# Designing a minibinder for ribosome maturation factor RimM

Target, RimM from Gammaproteobacteria: MGRIGAPHGIRGWSQVWSYADPPQGLLRHRQFTAVRHGQTRTLTIADSRMQDDRLRVRFDGVEDRDAAALLTGFELSVPRAALQPPPAGSWYWHDLVGLSVVAVDGMALGRVERLIETGAHDVLVVTGERERLIPFVHPQIVKRVDLDAGRIDVDWDAEY

Starting binder, the first parent sequence: MSAFEKLLLEYRMLGLIVKVERRHLRRLPEGSPEWRRRRADFLRYVAEHERARREVMRELAAAQ

The predicted pose of the binder on its target:
């Protein structure tokens, strides 16, 4: 669904990384379950703003930077049945975790354990014989995501 | 993961993307329509990789 990033300003706003498409589709829901390392909270959006392709959100009861900083790193979720399907070429993070990752030459590389957010691209953390970090860049690297088959096909050298 | 560690990861990943795209570009007939599309992507990733490198170097210099 999304992930709460760093505080923005001093009035309780946070950067939010939306996995919805369009990104503002996250805002169709006002109340979220937020989870971080065994801690679970219910958060409600008080205000939101899209600026330069960045989503900024202020949650109810969060009115300063220190309060916003406590939210950094929480993953936002909603009931899965309520989600709209993503458009072609995009996928929700929770749908990607656990998928088998296979190189285009047929070599099994492992399963997606989690994703890492960077400034430009998300990175699949794939656990198999060893940990592999594979950029989630479609269609250049990730060629196909088949949710029904539980598989991601990647153009990636096994030795990378 | 710290912001700098994420920047280093981004830099590493872009470098590997460039390697993948260069390999594919070399296997295509030069001047073909697919070659031109792949070359455009390749040059874009090269530019992004160089930008990430400069950001890494800037952060290293600032840490001294």
């Amino acid at each position: 669904m999304g992930r709460i990033g760093a505080p923005h300003g001093i009035r309780g706003w946070s950067q939010v990384w939306s996995y919805a498409d369009p990104p503002q589709g996250l805002l169709r829901h006002r109340q979220f379950t937020a989870v971080r390392h065994g801690q679970t909270r219910t958060l409600t959006i008080a205000d939101s703003r899209m600026q330069d392709d960045r989503l900024r959100v202020r949650f109810d009861g969060v009115e300063d930077r220190d309060a916003a900083a406590l939210l950094t790193g929480f993953e936002l979720s909603v009931p899965r049945a309520a989600l709209q399907p993503p458009p072609a070429g995009s996928w929700y993070w929770h749908d990607l975790v656990g998928l088998s990752v296979v190189a285009v030459d047929g070599m099994a590389l492992g399963r997606v354990e989690r994703l890492i957010e960077t400034g430009a691209h998300d990175v699949l953390v794939v656990t198999g014989e060893r940990e592999r970090l594979i950029p989630f860049v479609h269609p250049q690297i990730v060629k196909r995501v088949d949710l029904d088959a539980g598989r991601i096909d990647v153009d990636w050298d096994a030795e990378y | 993961m710290s912001a700098f560690e994420k920047l280093l990861l981004e830099y590493r990943m872009l470098g590997l993307i460039v390697k993948v795209e260069r390999r594919h570009l070399r296997r295509l007939p030069e001047g073909s329509p697919e070659w031109r599309r792949r070359r455009a992507d390749f040059l874009r990733y090269v530019a992004e990789h160089e930008r990430a490198r400069r950001e890494v170097m800037r952060e290293l210099a600032a840490a001294q």

All structures and binding outcomes here are computed, not measured.

## Helix 1 and the target's hydrophobic surface

How would you categorise the binder mutation p.Leu16Pro: affinity-enhancing, affinity-reducing or affinity-neutral?

Result: Strongly affinity-reducing, by prediction, so the parent sequence (the best design so far) stays. Like leucine, the proline rests against target Trp156 and Tyr160, but binder Met13 loses target Val123 and binder Val20 loses Trp156. Proline probably distorts helix 1, displacing its neighbours.

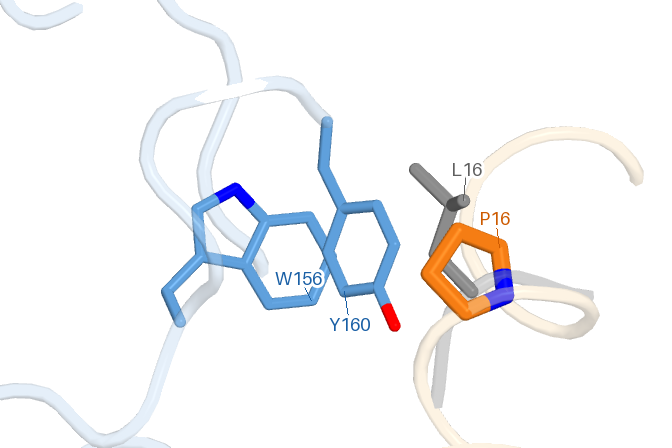
p.Leu16Pro with target Trp156 and Tyr160, showing the old side chain in gray, the new in orange and target residues in blue. Dashes in these pictures mark polar contacts in a single prediction; only those that persist from model to model count as bonds in the text.

Does the p.Val20Ala + p.Arg23Tyr variant enhance binding?

Result: No, predicted binding falls sharply. In the parent sequence, Val20 sits against target Ile141 and Trp156, and Arg23 forms a salt bridge with target Asp155. The variant cannot be placed reliably. Losing hydrophobic bulk, positive charge or both may be responsible.

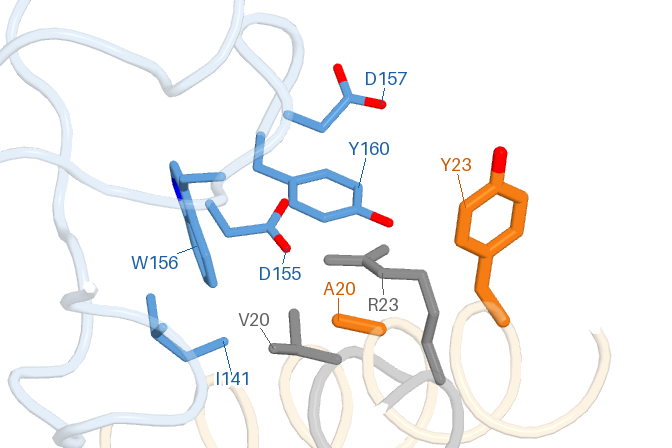
p.Val20Ala + p.Arg23Tyr with target Ile141, Asp155 and Trp156.

Up, down or flat: where does binding go after p.Ile17Tyr + p.Glu21Asp?

Result: Far down, as modelled. Binder Ile17 originally meets target Pro135 and Ile141, while binder Glu21 lies against target Gln140. No dependable binding arrangement emerges for the variant. Tyrosine may fit the hydrophobic patch poorly, though the shorter acid could also contribute.

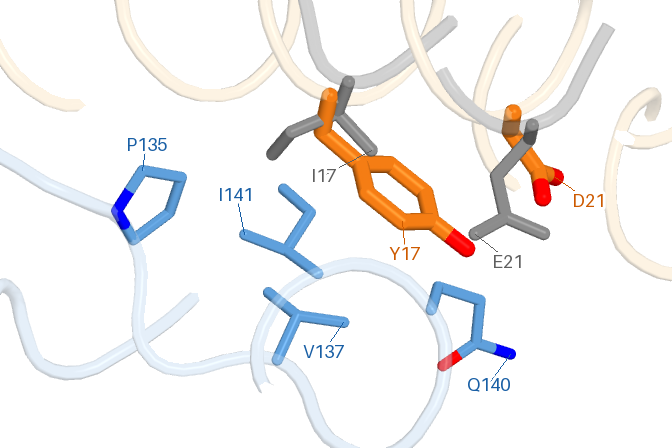
p.Ile17Tyr + p.Glu21Asp with target Pro135, Val137, Gln140 and Ile141.

If p.Lys6Arg + p.Ile17Tyr were the only differences from the parent sequence, would binding remain the same?

Result: No, it is expected to decrease greatly, and the binder's placement is again uncertain. Binder Lys6 only grazes target Glu117 and Thr118, and arginine keeps its charge. Suspicion therefore falls on the recurring tyrosine, although it is not tested alone.

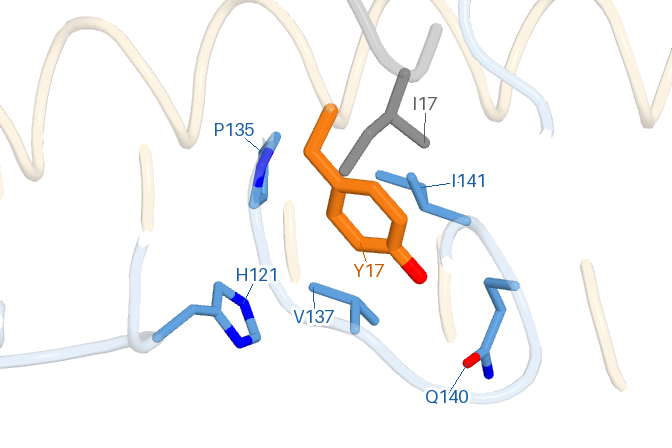
p.Ile17Tyr with target His121, Pro135, Val137, Gln140 and Ile141.

Is there any reason to worry about binding with p.Leu16Met + p.Lys19Tyr?

Result: Yes, binding is predicted to worsen considerably. Binder Met16 still meets target Trp156 and Tyr160, and binder Ile17 gains target Val137. However, tyrosine at binder position 19 gives up lysine's contact with Tyr160. That loss, or methionine's greater flexibility, may explain the drop.

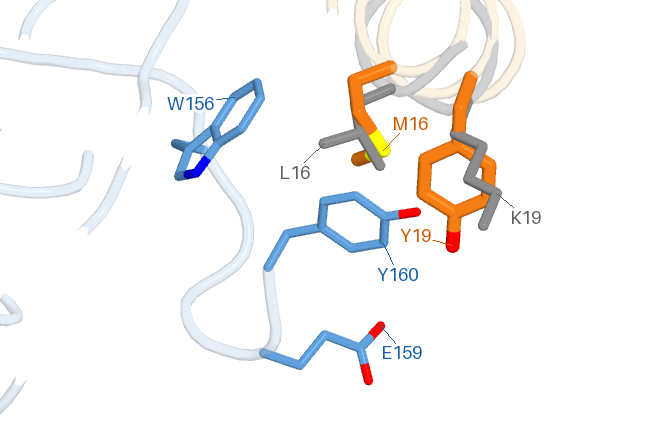
p.Leu16Met + p.Lys19Tyr with target Trp156, Glu159 and Tyr160.

Would you regret ordering p.Leu16Arg + p.Ile17Met, as far as binding goes?

Result: Probably, as computed binding gets much worse, with no reliable bound structure. Binder Leu16 had contacted target Trp156 and Tyr160, and binder Ile17 had contacted target Pro135 and Ile141. Long, flexible replacements, one of them charged, plausibly suit this nonpolar surface less well.

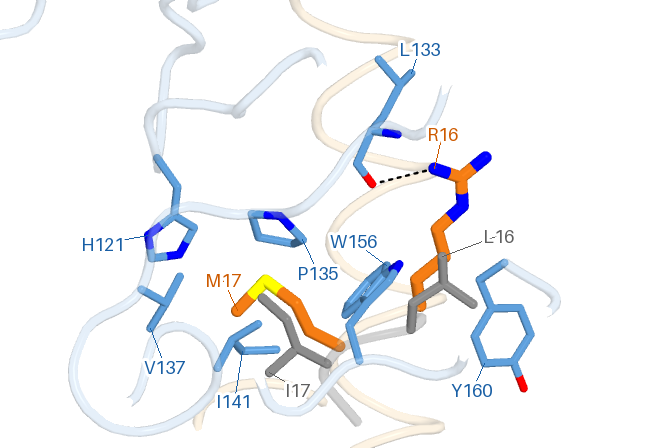
p.Leu16Arg + p.Ile17Met with target Pro135, Ile141, Trp156 and Tyr160.

## The polar edge around target Gln140

Is p.Glu21Ala + p.His24Gln affinity-enhancing, affinity-reducing or affinity-neutral?

Result: Affinity-enhancing, by prediction, and this variant becomes the parent sequence. On helix 1, Gln24 keeps histidine's hydrogen bond to target Asp155, and also nestles against target Gln140 and bonds to its backbone. Binder Ala21 largely withdraws from Gln140, perhaps making room. Further away, binder Glu10 gains contact with target Thr118 and a hydrogen bond to the Gly119 backbone, while binder Leu14 reaches target Ala120. Neither mutation can be credited separately.

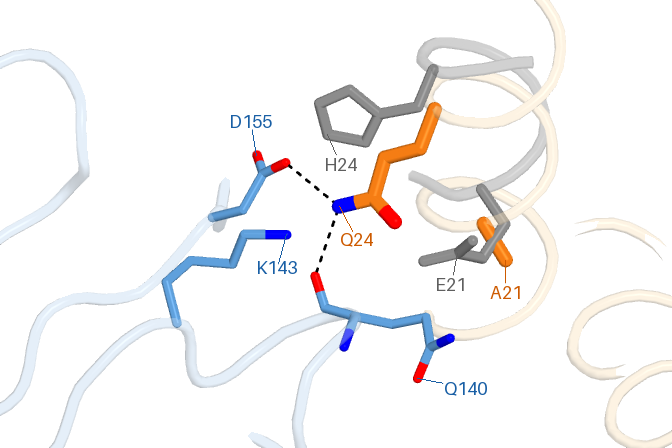
p.Glu21Ala + p.His24Gln with target Gln140, Lys143 and Asp155.

Does the p.Asp41Glu variant enhance binding?

Result: No, predicted binding is essentially unaltered, and the mutation is not kept. Either acid on binder helix 2 hydrogen-bonds to target Gln140, suggesting that the extra length is tolerated. Binder Gln24 stops packing against Gln140, at little apparent cost.

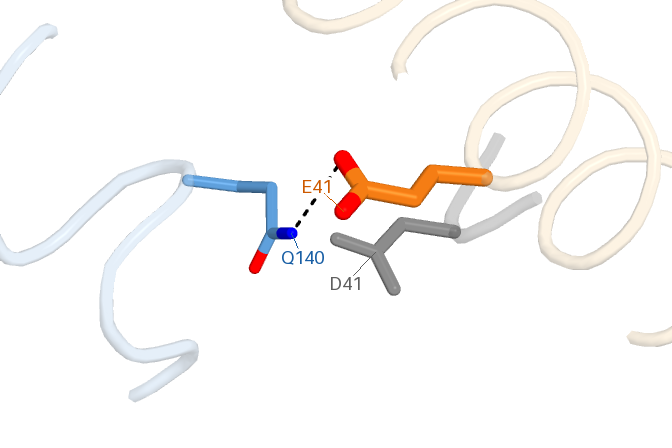
p.Asp41Glu with target Gln140.

## Along the binding face of helix 1

Is binding up, down or flat after p.Leu9Tyr?

Result: Steeply down, as modelled. Binder Leu9 fits among target Ile116, Thr118 and Val123, whereas tyrosine contacts target Leu133 instead. Binder Glu10 loses its hold on target Thr118 and Gly119, although binder Val20 gains target Asp155. The ring seems too large for leucine's site.

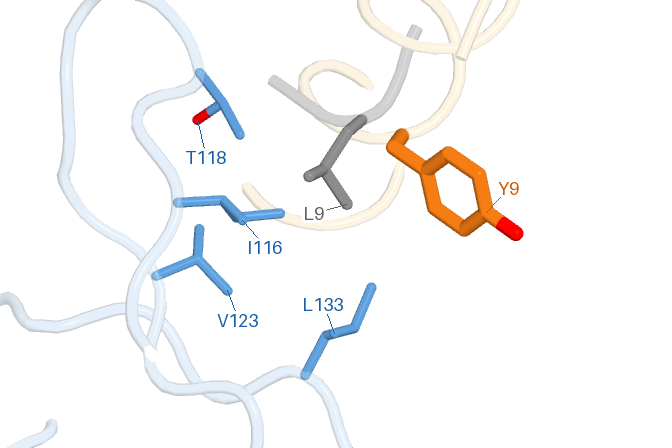
p.Leu9Tyr with target Ile116, Thr118, Val123 and Leu133.

If only p.Glu10Gln + p.Lys19Trp separated a variant from the parent sequence, would binding stay the same?

Result: No, a large decrease is predicted. Binder Gln10 keeps target Ala120 but loses Thr118 and Gly119, including the backbone hydrogen bond. Binder Trp19 adds a hydrogen bond to target Tyr160, yet binder Leu16 loses that ring, and binder Leu14 and Gln24 also lose packing. The new bond apparently cannot offset these losses.

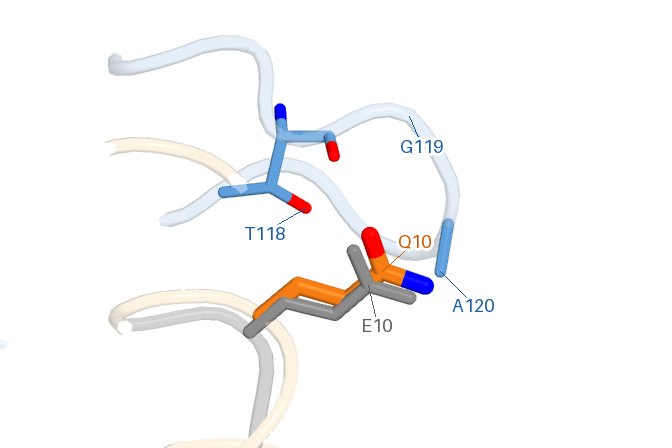
p.Glu10Gln with target Thr118, Gly119 and Ala120.

Should p.Ala21Gln + p.Gln24Lys raise any concern about binding?

Result: Yes, binding is expected to worsen greatly. Binder Gln21, like alanine, only brushes the target. Binder Lys24 keeps the bond to the target Gln140 backbone and forms a salt bridge with target Asp155, but sits near positively charged target Lys143. Binder Arg23 loses its own bridge, Val20 loses target Ile141, and Tyr45 loses a hydrogen bond to target Gln140. Repulsion and competition for Asp155 are plausible causes.

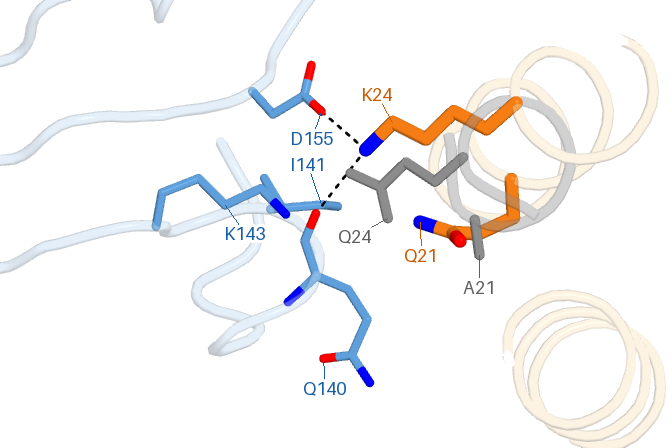
p.Ala21Gln + p.Gln24Lys with target Gln140, Ile141, Lys143 and Asp155.

Is p.Ile17Tyr + p.Arg23Glu a variant you would regret ordering?

Result: Probably, since predicted binding is far weaker. In the current parent sequence, Ile17 contacts target His121, Pro135 and Val137; tyrosine keeps Val137 but trades the others for Gln140 and Ile141. Binder Glu23 cannot form a salt bridge with target Asp155, though binder Arg27 steps in. Both the shifted packing and the charge reversal may matter.

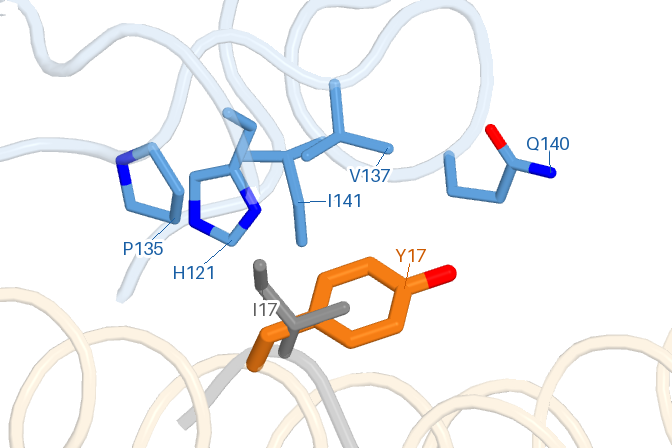
p.Ile17Tyr with target His121, Pro135, Val137, Gln140 and Ile141.

Which category fits p.Glu10Tyr + p.Ile17Val: affinity-enhancing, affinity-reducing or affinity-neutral?

Result: Strongly affinity-reducing, as computed. Binder Tyr10 retains only target Thr118, and binder Val17 exchanges target His121 for Ile141. Binder Met13 and Leu14 lose target Val123 and Ala120, respectively. A looser grip on the target's Gly119 loop is a likely explanation, though either mutation could contribute.

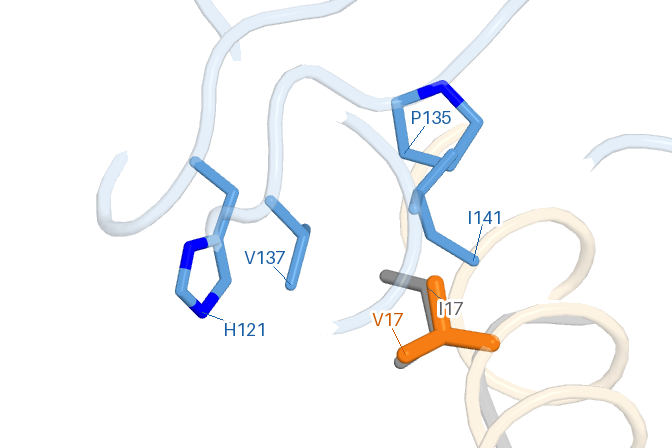
p.Ile17Val with target His121, Pro135, Val137 and Ile141.

Does p.Lys19Arg enhance binding to the target?

Result: No, modelled binding is about the same, and the parent sequence keeps lysine. Arginine preserves the packing against target Tyr160 and adds a hydrogen bond to it. That bond may simply replace one made with water.

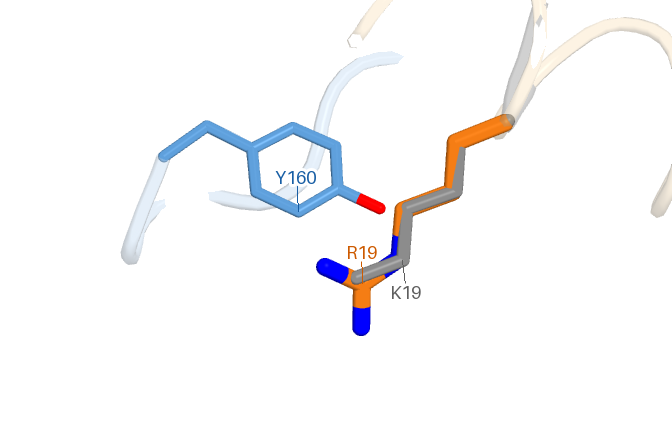
p.Lys19Arg with target Tyr160.

## Helix 2 and the neighbouring target residues

Up, down or flat: what happens to binding after p.Glu48Leu?

Result: Down, by prediction. Binder Glu48 hydrogen-bonds to target His121, whereas leucine finds no lasting partner. Binder Met13 and Leu14 pick up His121, but Ile17 loses target Val137, and Gln24 and Tyr45 lose interactions with target Gln140. The polar link may help hold the binder in position.

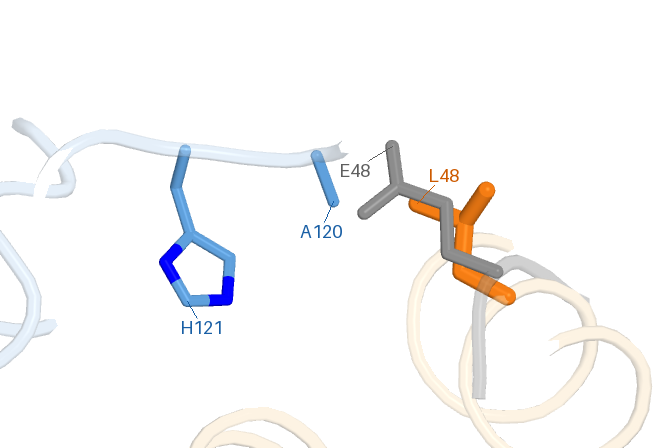
p.Glu48Leu with target Ala120 and His121.

If p.Arg38Gln were the only difference from the parent sequence, would binding remain the same?

Result: No, it is predicted to increase, and this variant becomes the parent sequence. Binder Arg38 places a positive charge near target Lys143, while neutral glutamine merely skims target Gln140. Binder Gln24 even loses its packing against Gln140, so the gain probably comes from relieving repulsion.

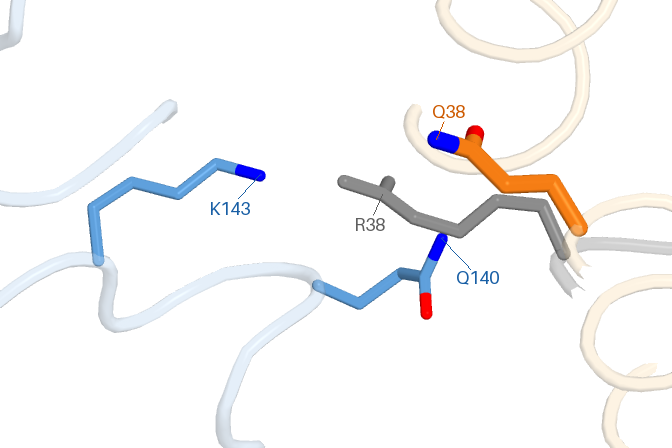
p.Arg38Gln with target Gln140 and Lys143.

Is there cause to worry about binding with p.Gln24Val + p.Glu48Arg?

Result: Yes, computed binding is much worse, and the variant is dropped. The binder docks differently: Val24 lacks glutamine's hydrogen bonds to target Gln140 and Asp155 and only grazes target Ile116. Binder Arg48 leaves target His121 for Glu159 and Tyr160, bonding to the Glu159 backbone. Removing polar anchors from both helices may undermine the original orientation.

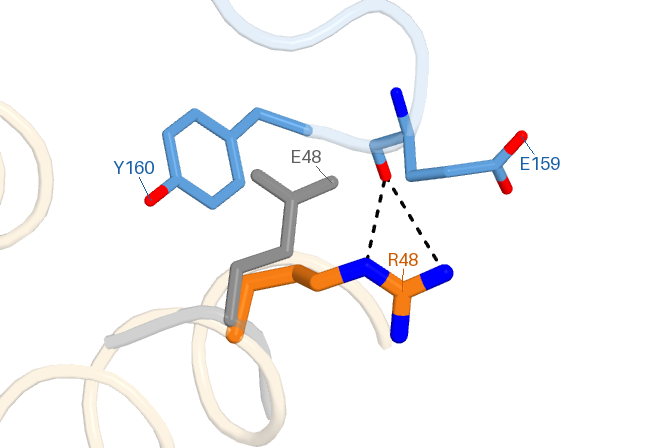
p.Glu48Arg with target Glu159 and Tyr160, the old binder overlaid on the new pose.

## What RimM wants from a binder

The best design overall carries p.Glu21Ala + p.His24Gln + p.Arg38Gln. It is predicted to bind far better than the start, with a confidently modelled interface.

Final binder: MSAFEKLLLEYRMLGLIVKVARRQLRRLPEGSPEWRRQRADFLRYVAEHERARREVMRELAAAQ

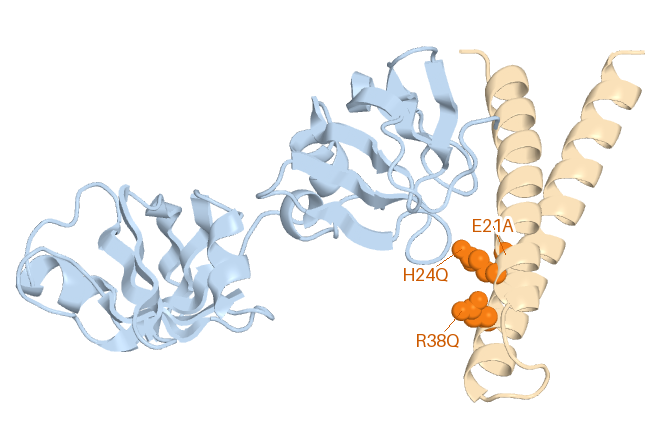
The final complex, with the target pale blue, the binder pale orange and side chains that differ from the start as orange spheres.

The predictions favor an aliphatic stripe along binder helix 1: Leu9 against target Ile116, Thr118 and Val123; Met13 against target Val123, Leu133 and Pro135; Leu16 against target Trp156 and Tyr160; Ile17 against target His121, Pro135 and Val137; and Val20 against target Ile141 and Trp156.

Around it, they favor polar binder residues: Glu10 for the target's Gly119 backbone, lysine or arginine at 19 for target Tyr160, Arg23 for target Asp155, and Glu48 for target His121. Binder Gln24, introduced alongside the small Ala21, links target Gln140 and Asp155, while neutral binder Gln38 suits the neighbourhood of target Lys143.

They disfavor positive charge near that lysine, as well as proline at binder position 16, tyrosine at 9 and leucine at 48. Tyrosine at 17 and aromatic residues at 19 also look unfavorable, although they appear only alongside other mutations.